# Mutating a minibinder against a cyclic nucleotide-binding protein

The target is a cyclic nucleotide-binding domain-containing protein from Kaistiaceae.

Target sequence: MEAREVLGRTSLFADVLSDRQLDALAARCKVYDVAPGRVLMAEGDFGASMFIIVDGKVDVTVAGTRHPNREVAMLGRGDIFGEISLMTGARRAATVVALEPSRVVEITKVALEAVLAGSPELLDRFGALLARRRAELDEIADNEHVRRILGVRTDEIVGAMRRLFGRG

Starting binder sequence: MLRFRSLEEAIRYYRRLRRRVRRMSPEEIERAMEELFRALRALKERNPEKYSYGGSGAAARRGYILHQLFIIAYAELEEALD

All structures and binding outcomes described here are computed predictions, and none has been measured.

## Round 1. What happens when the binder takes G57L and F70V together?

Predicted binding is reduced, so the starting design remains the template, the best design so far. In the template, loop residue G57 grazes the target's S11, and F70, on helix 3, rests against the target's V72 and A73. The mutant cannot be placed reliably on the target, so its contacts are unknown, and either mutation could be responsible.

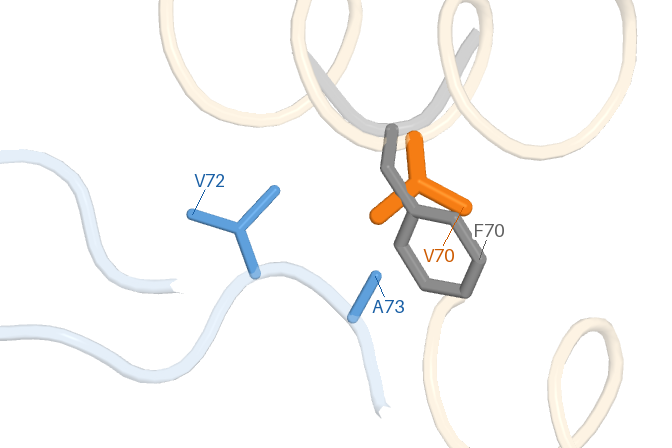
F70V is shown near the target's V72 and A73, with the old side chain in gray, the new one in orange and target residues in blue. These views use one predicted model apiece and draw its polar contacts as dashes; the description keeps to bonds found in a majority of the models.

## Round 2. How does H67D affect the starting design?

The mutation is expected to hurt and is dropped. The binder's H67, on helix 3, lies against the target's V60 and L75, and with aspartate there is no dependable model of the complex. A charge beside these hydrophobic residues may be costly in this particular template, but there are no new contacts to support that inference.

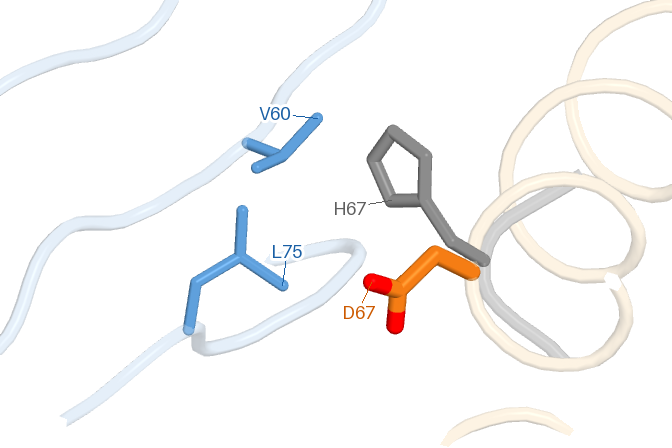
The binder's H67D is shown with the target's V60 and L75.

## Round 3. What comes of pairing E30A with I65M?

The pair makes a poorer predicted binder and is set aside. E30, on helix 2, hydrogen-bonds to the target's H67 and forms a salt bridge with its R70, while I65, on helix 3, touches the target's E136. Alanine cannot make those polar bonds, which is a plausible cost. However, the mutant's placement is uncertain, and methionine may also contribute.

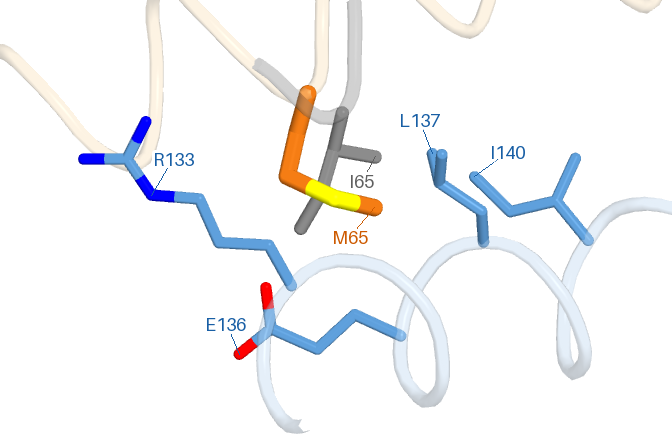
I65M appears among the target's R133, E136, L137 and I140.

## Round 4. What does G57N do on its own?

It is predicted to be harmful, and glycine stays. The light contact with the target's S11 gives way to a complex that cannot be modelled with confidence. Since both designs that replace G57 end this way, the loop may need glycine's small size or backbone freedom.

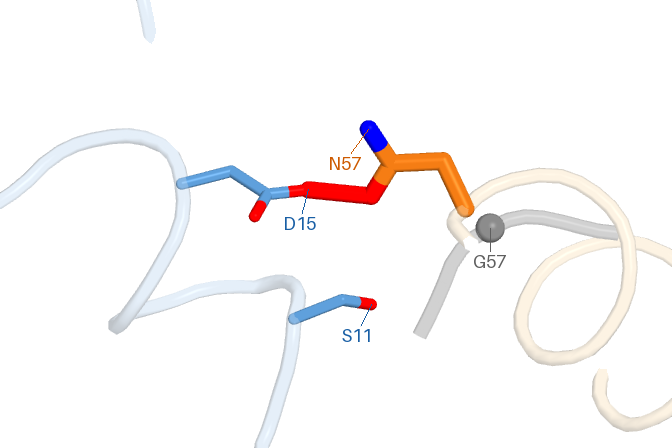
G57N is shown beside the target's S11 and D15.

## Round 5. How do Y64W and Q68K fare together?

Predicted binding is improved, and both helix 3 mutations enter the template. Y64 lies against the target's R133, R134 and L137 and hydrogen-bonds to R134. The larger W64 keeps those neighbors, reaches the target's I80, E83 and I84, and hydrogen-bonds to E83 instead. K68 retains glutamine's contact with the target's L137 and adds a salt bridge to E83.

Elsewhere, the binder's R41 gains hydrogen bonds to the target backbone, while its G55 and D82 lose theirs to the target. Fuller packing and a matched charge probably outweigh the losses, though this round cannot divide the credit.

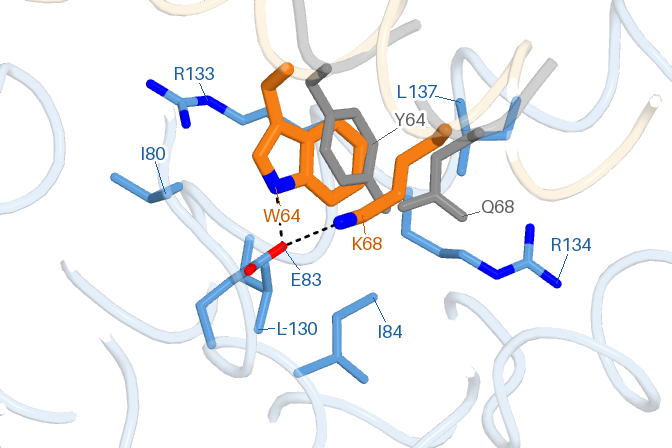
Y64W and Q68K are shown with the target's I80, E83, I84, R133, R134 and L137.

## Round 6. What is the effect of H67A with I72V?

The design is inferior by the score, and neither mutation is kept. H67 sits against the target's L75, which alanine scarcely reaches. Further along helix 3, I72 meets the target's L137, I140 and V146, whereas valine meets only V146. The binder's R18 also loses its salt bridge to the target's D142. Thinner packing at either mutated site could explain the decline.

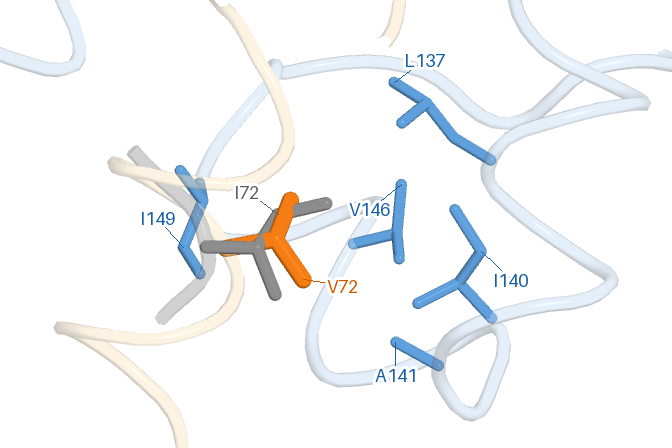
I72V is shown among the target's L137, I140, V146 and I149.

## Round 7. How does the binder respond to Y53S?

It becomes a better predicted binder, and S53 is carried forward. In the template, this loop tyrosine simply leans on the target's G78. Serine hydrogen-bonds to the target's D79 through both backbone and side chain, and also to the backbone of its I80.

Nearby, the binder's S52 gains a hydrogen bond to the target's G78, and G55 recovers its bonds to the target's S11, although the binder's R18 and R41 each lose a polar contact. A small polar residue seems to let the whole loop settle onto the target.

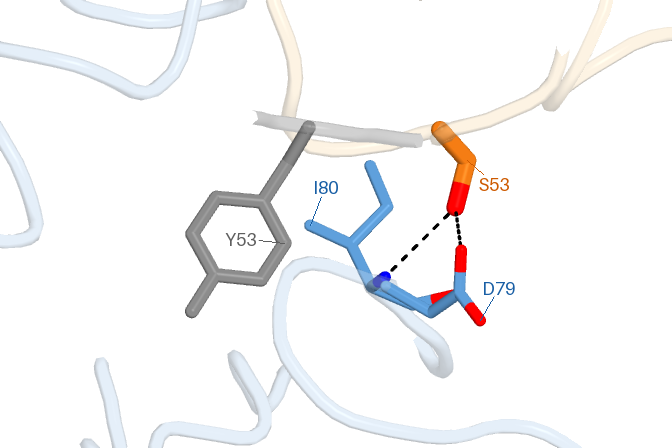
Y53S is shown with the target's D79 and I80, with the old binder overlaid on the new pose.

## Round 8. Does L69M make a difference?

Predicted binding is essentially unchanged, so the template keeps leucine. Both side chains reach from helix 3 to the target's I140, and the binder's R15 loses its contact with that residue. Two hydrophobic residues of similar size apparently do the same job here.

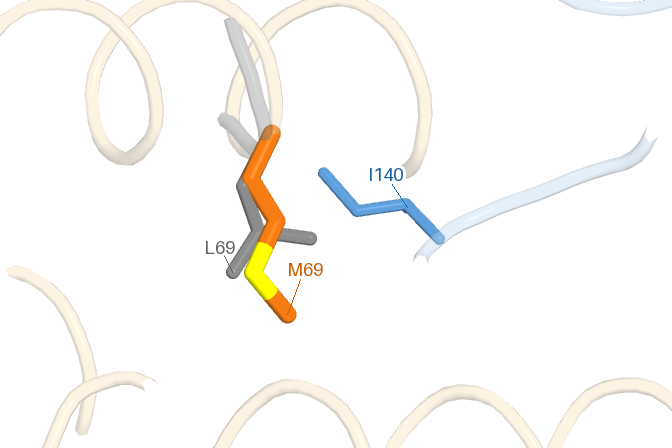
L69M is shown next to the target's I140.

## Round 9. What does I11W do on helix 1?

Predicted binding is greatly reduced, and isoleucine stays. I11 nestles against the target's E139 and I140. Tryptophan contacts the target's I140 and A141 and even hydrogen-bonds to the I140 backbone. However, the binder's Y14 and R15 stop packing against I140, and its R18 leaves A141. The bulky ring probably disturbs the fit of helix 1, a cost that the new contacts do not repay.

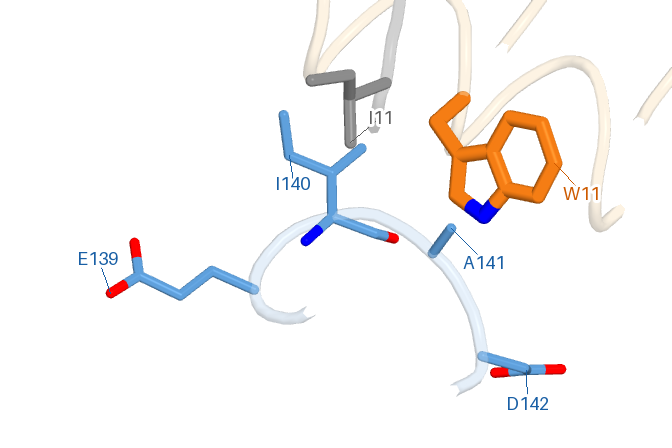
I11W appears with the target's E139, I140, A141 and D142.

## Round 10. How does H67D fare in the current template?

This time it is predicted to be helpful, and D67 is adopted. Like histidine, aspartate touches the target's L75, but it also brings a negative charge close to the target's D79, and the binder's S53 loses a hydrogen bond to D79. These contacts do not explain the gain. Since round 2, the binder has acquired S53, W64 and K68, so the mutation's effect evidently depends on its surroundings.

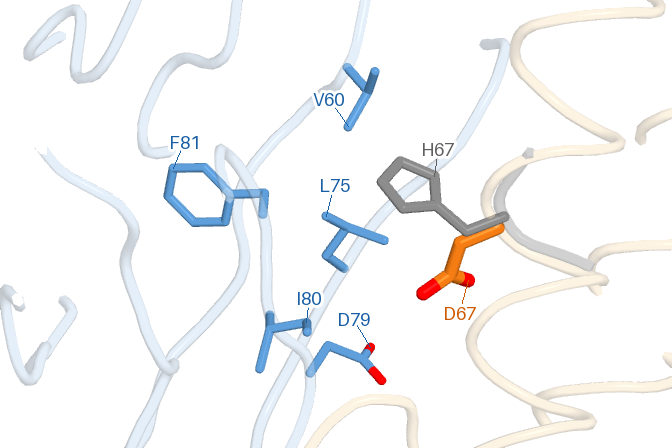
The binder's H67D is shown among the target's V60, L75, D79 and I80.

## Round 11. What follows from R41P on helix 2?

The mutation is expected to hurt and is not kept. R41 only brushes the target's E71, V72 and M74, and proline makes no consistent contact. A few contacts appear elsewhere, while the binder's K68 loses touch with the target's L150. Proline removes a positive charge near E71 and tends to distort helices, and either effect could matter.

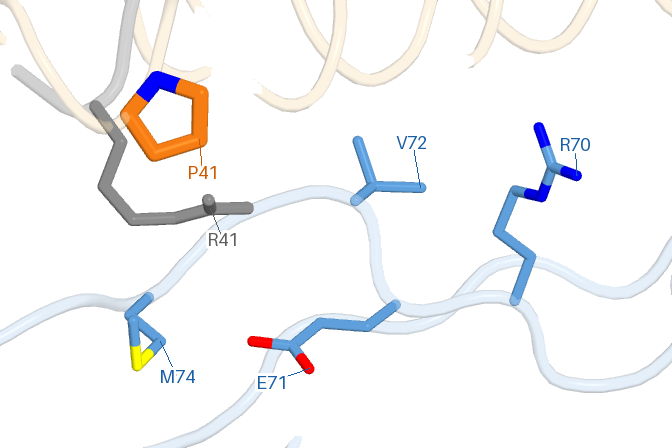
R41P is shown near the target's E71, V72 and M74.

## Round 12. What if W64Y restores the original tyrosine?

The result is a poorer predicted binder, so tryptophan remains. Both residues hydrogen-bond to the target's E83 and touch its R133, but tyrosine gives up the packing with the target's I84, R134 and L137. The binder's K68 also loses contact with the target's I84 and L150. This single mutation shows that W64 matters in its own right, probably because its broad ring fills the site better.

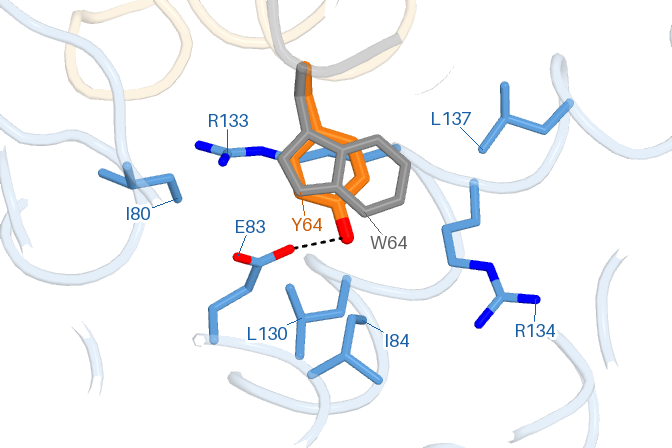
W64Y is shown with the target's E83, I84, R133, R134 and L137.

## Round 13. Does reversing a charge with E79R matter?

The reversal is predicted to be harmless but no help, and the template keeps E79. Near the end of helix 3, this glutamate forms a salt bridge with the target's R148, whereas arginine puts two positive charges close together. The bridge may be worth little, as is common where water screens flexible side chains.

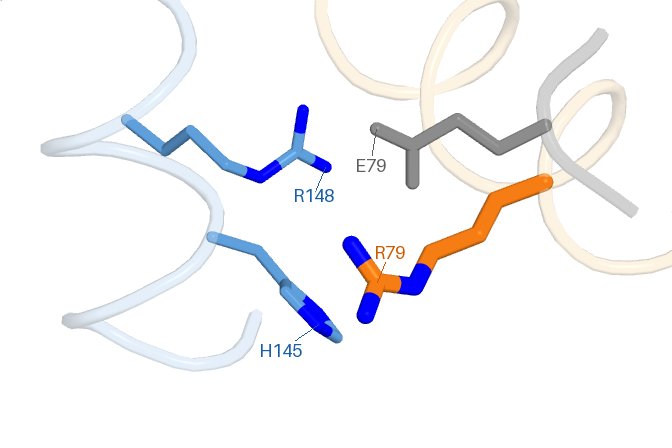
E79R is shown beside the target's H145 and R148.

## Round 14. How does K44T turn out?

It is inferior by the score and is discarded. K44 extends from helix 2 to form a salt bridge with the target's D79, while the short, neutral threonine holds no lasting contact. The binder's D67 and L69 also lose their packing against the target. Lysine's length and charge both seem useful, perhaps partly because they offset the repulsion between the binder's D67 and the target's D79.

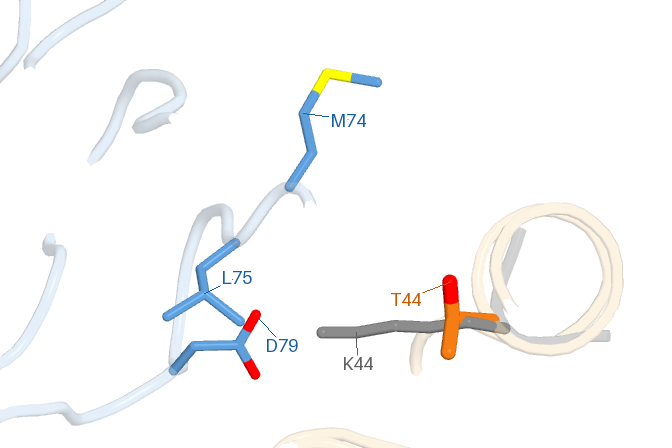
K44T appears with the target's M74, L75 and D79.

## Round 15. What does G55N do in the loop?

Predicted binding is reduced, and G55 is retained. Asparagine keeps the same backbone hydrogen bonds to the target's S11, but the binder's neighboring G54 loses one to the target's T10. A side chain here may strain the loop, although the contacts at position 55 itself do not explain the result.

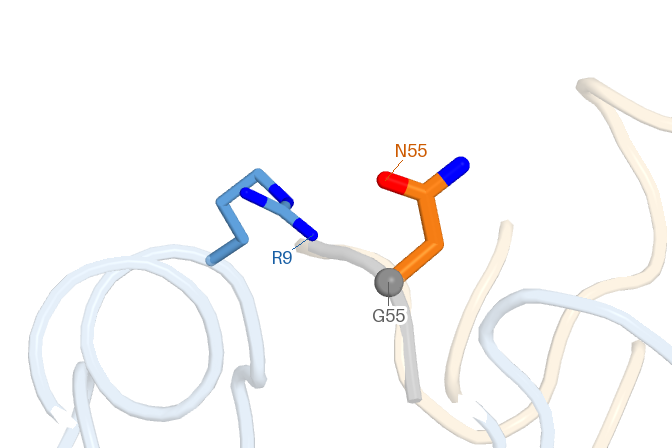
G55N is shown near the target's R9.

## Round 16. What happens when S52T accompanies F70Q?

The design is superior by the score and becomes the template. In the loop, S52 hydrogen-bonds to the backbone of the target's G78, whereas T52 rests against that residue. Q70 lies on the target's V72 and A73, as phenylalanine does. The binder's S53 regains its side-chain bond to the target's D79, and G54 loses its bond to the target's T10. These small exchanges offer no clear explanation, and neither mutation can be credited alone.

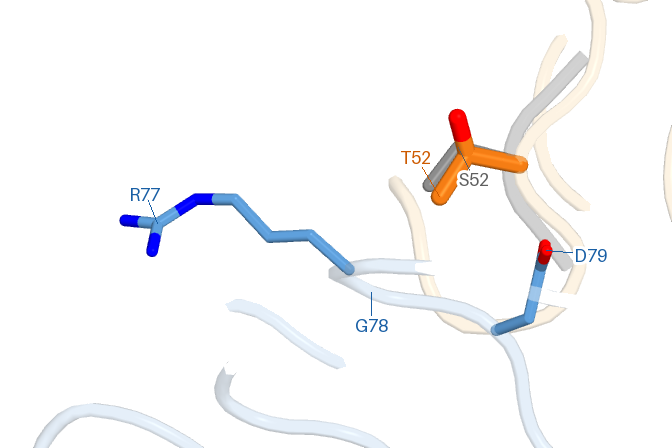
S52T is shown with the target's R77, G78 and D79.

## Round 17. How does E79R behave in this template?

Predicted binding is again about the same, and glutamate stays. The salt bridge with the target's R148 once more becomes a pairing of like charges, and the binder's Q70 loses contact with the target's V72. The repeated result strengthens the inference that this bridge contributes little.

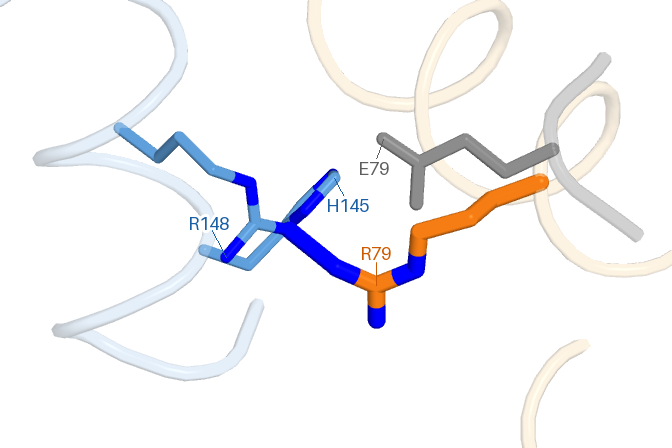
E79R appears alongside the target's H145 and R148.

## Round 18. What is the result of R41M?

The mutation is predicted to be harmful, so arginine remains. In this template, R41 forms a salt bridge with the target's E71, which methionine trades for packing against the target's A73 and M74. The binder's F37 and K44 gain contacts, but its Q70 parts from the target's V72 and its Y74 from the target's H67. Together with R41P, this suggests that the position benefits from a positive charge, since even helix-friendly methionine falls short.

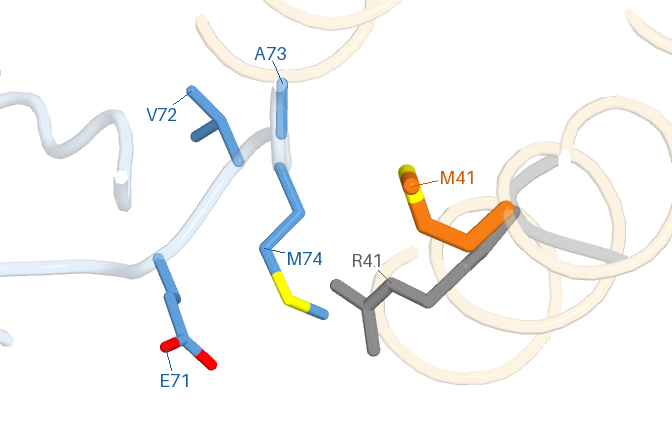
R41M is shown among the target's E71, V72, A73 and M74.

## Which design is best overall?

The template from round 16 is best, and it is a far better predicted binder than the starting design, with a confidently modelled interface. It carries S52T, Y53S, Y64W, H67D, Q68K and F70Q.

Final binder sequence: MLRFRSLEEAIRYYRRLRRRVRRMSPEEIERAMEELFRALRALKERNPEKYTSGGSGAAARRGWILDKLQIIAYAELEEALD

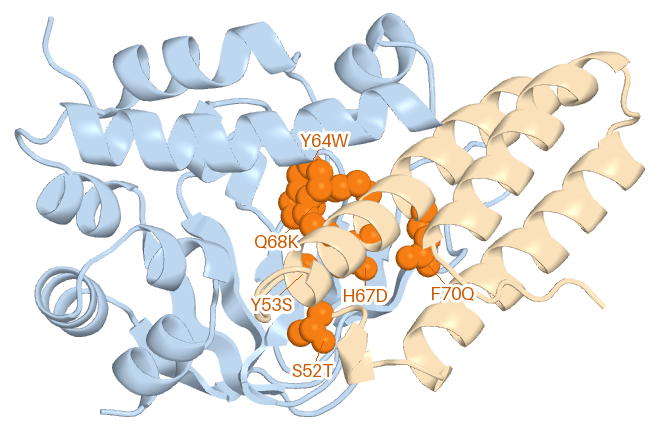
The whole final complex is shown with the target in pale blue, the binder in pale orange and the side chains that differ from the start as orange spheres.

## What does this target want from a binder?

On helix 3, the predictions favor a broad aromatic ring at 64 and a long positive side chain at 68. Tryptophan and lysine both engage the target's E83 while covering nearby hydrophobic surface. The binder's L69 and I72 extend that packing, and methionine serves about equally well at 69. Aspartate at 67 is favored only in the later background, and Q70 is supported only together with T52. Position 79 accepts either charge.

In the loop, the predictions favor serine at 53, bonded to the target's D79 and I80, and glycines at 55 and 57. On helix 2, they favor long positive residues at 41 and 44, facing the target's E71 and D79.

The changes predicted to hurt, and so best avoided, include tryptophan at 11, side chains in place of G55 or G57, neutral residues at 41 or 44, and a smaller ring at 64. E30, I65 and I72 are worth keeping too, although the evidence for each comes only from paired mutations.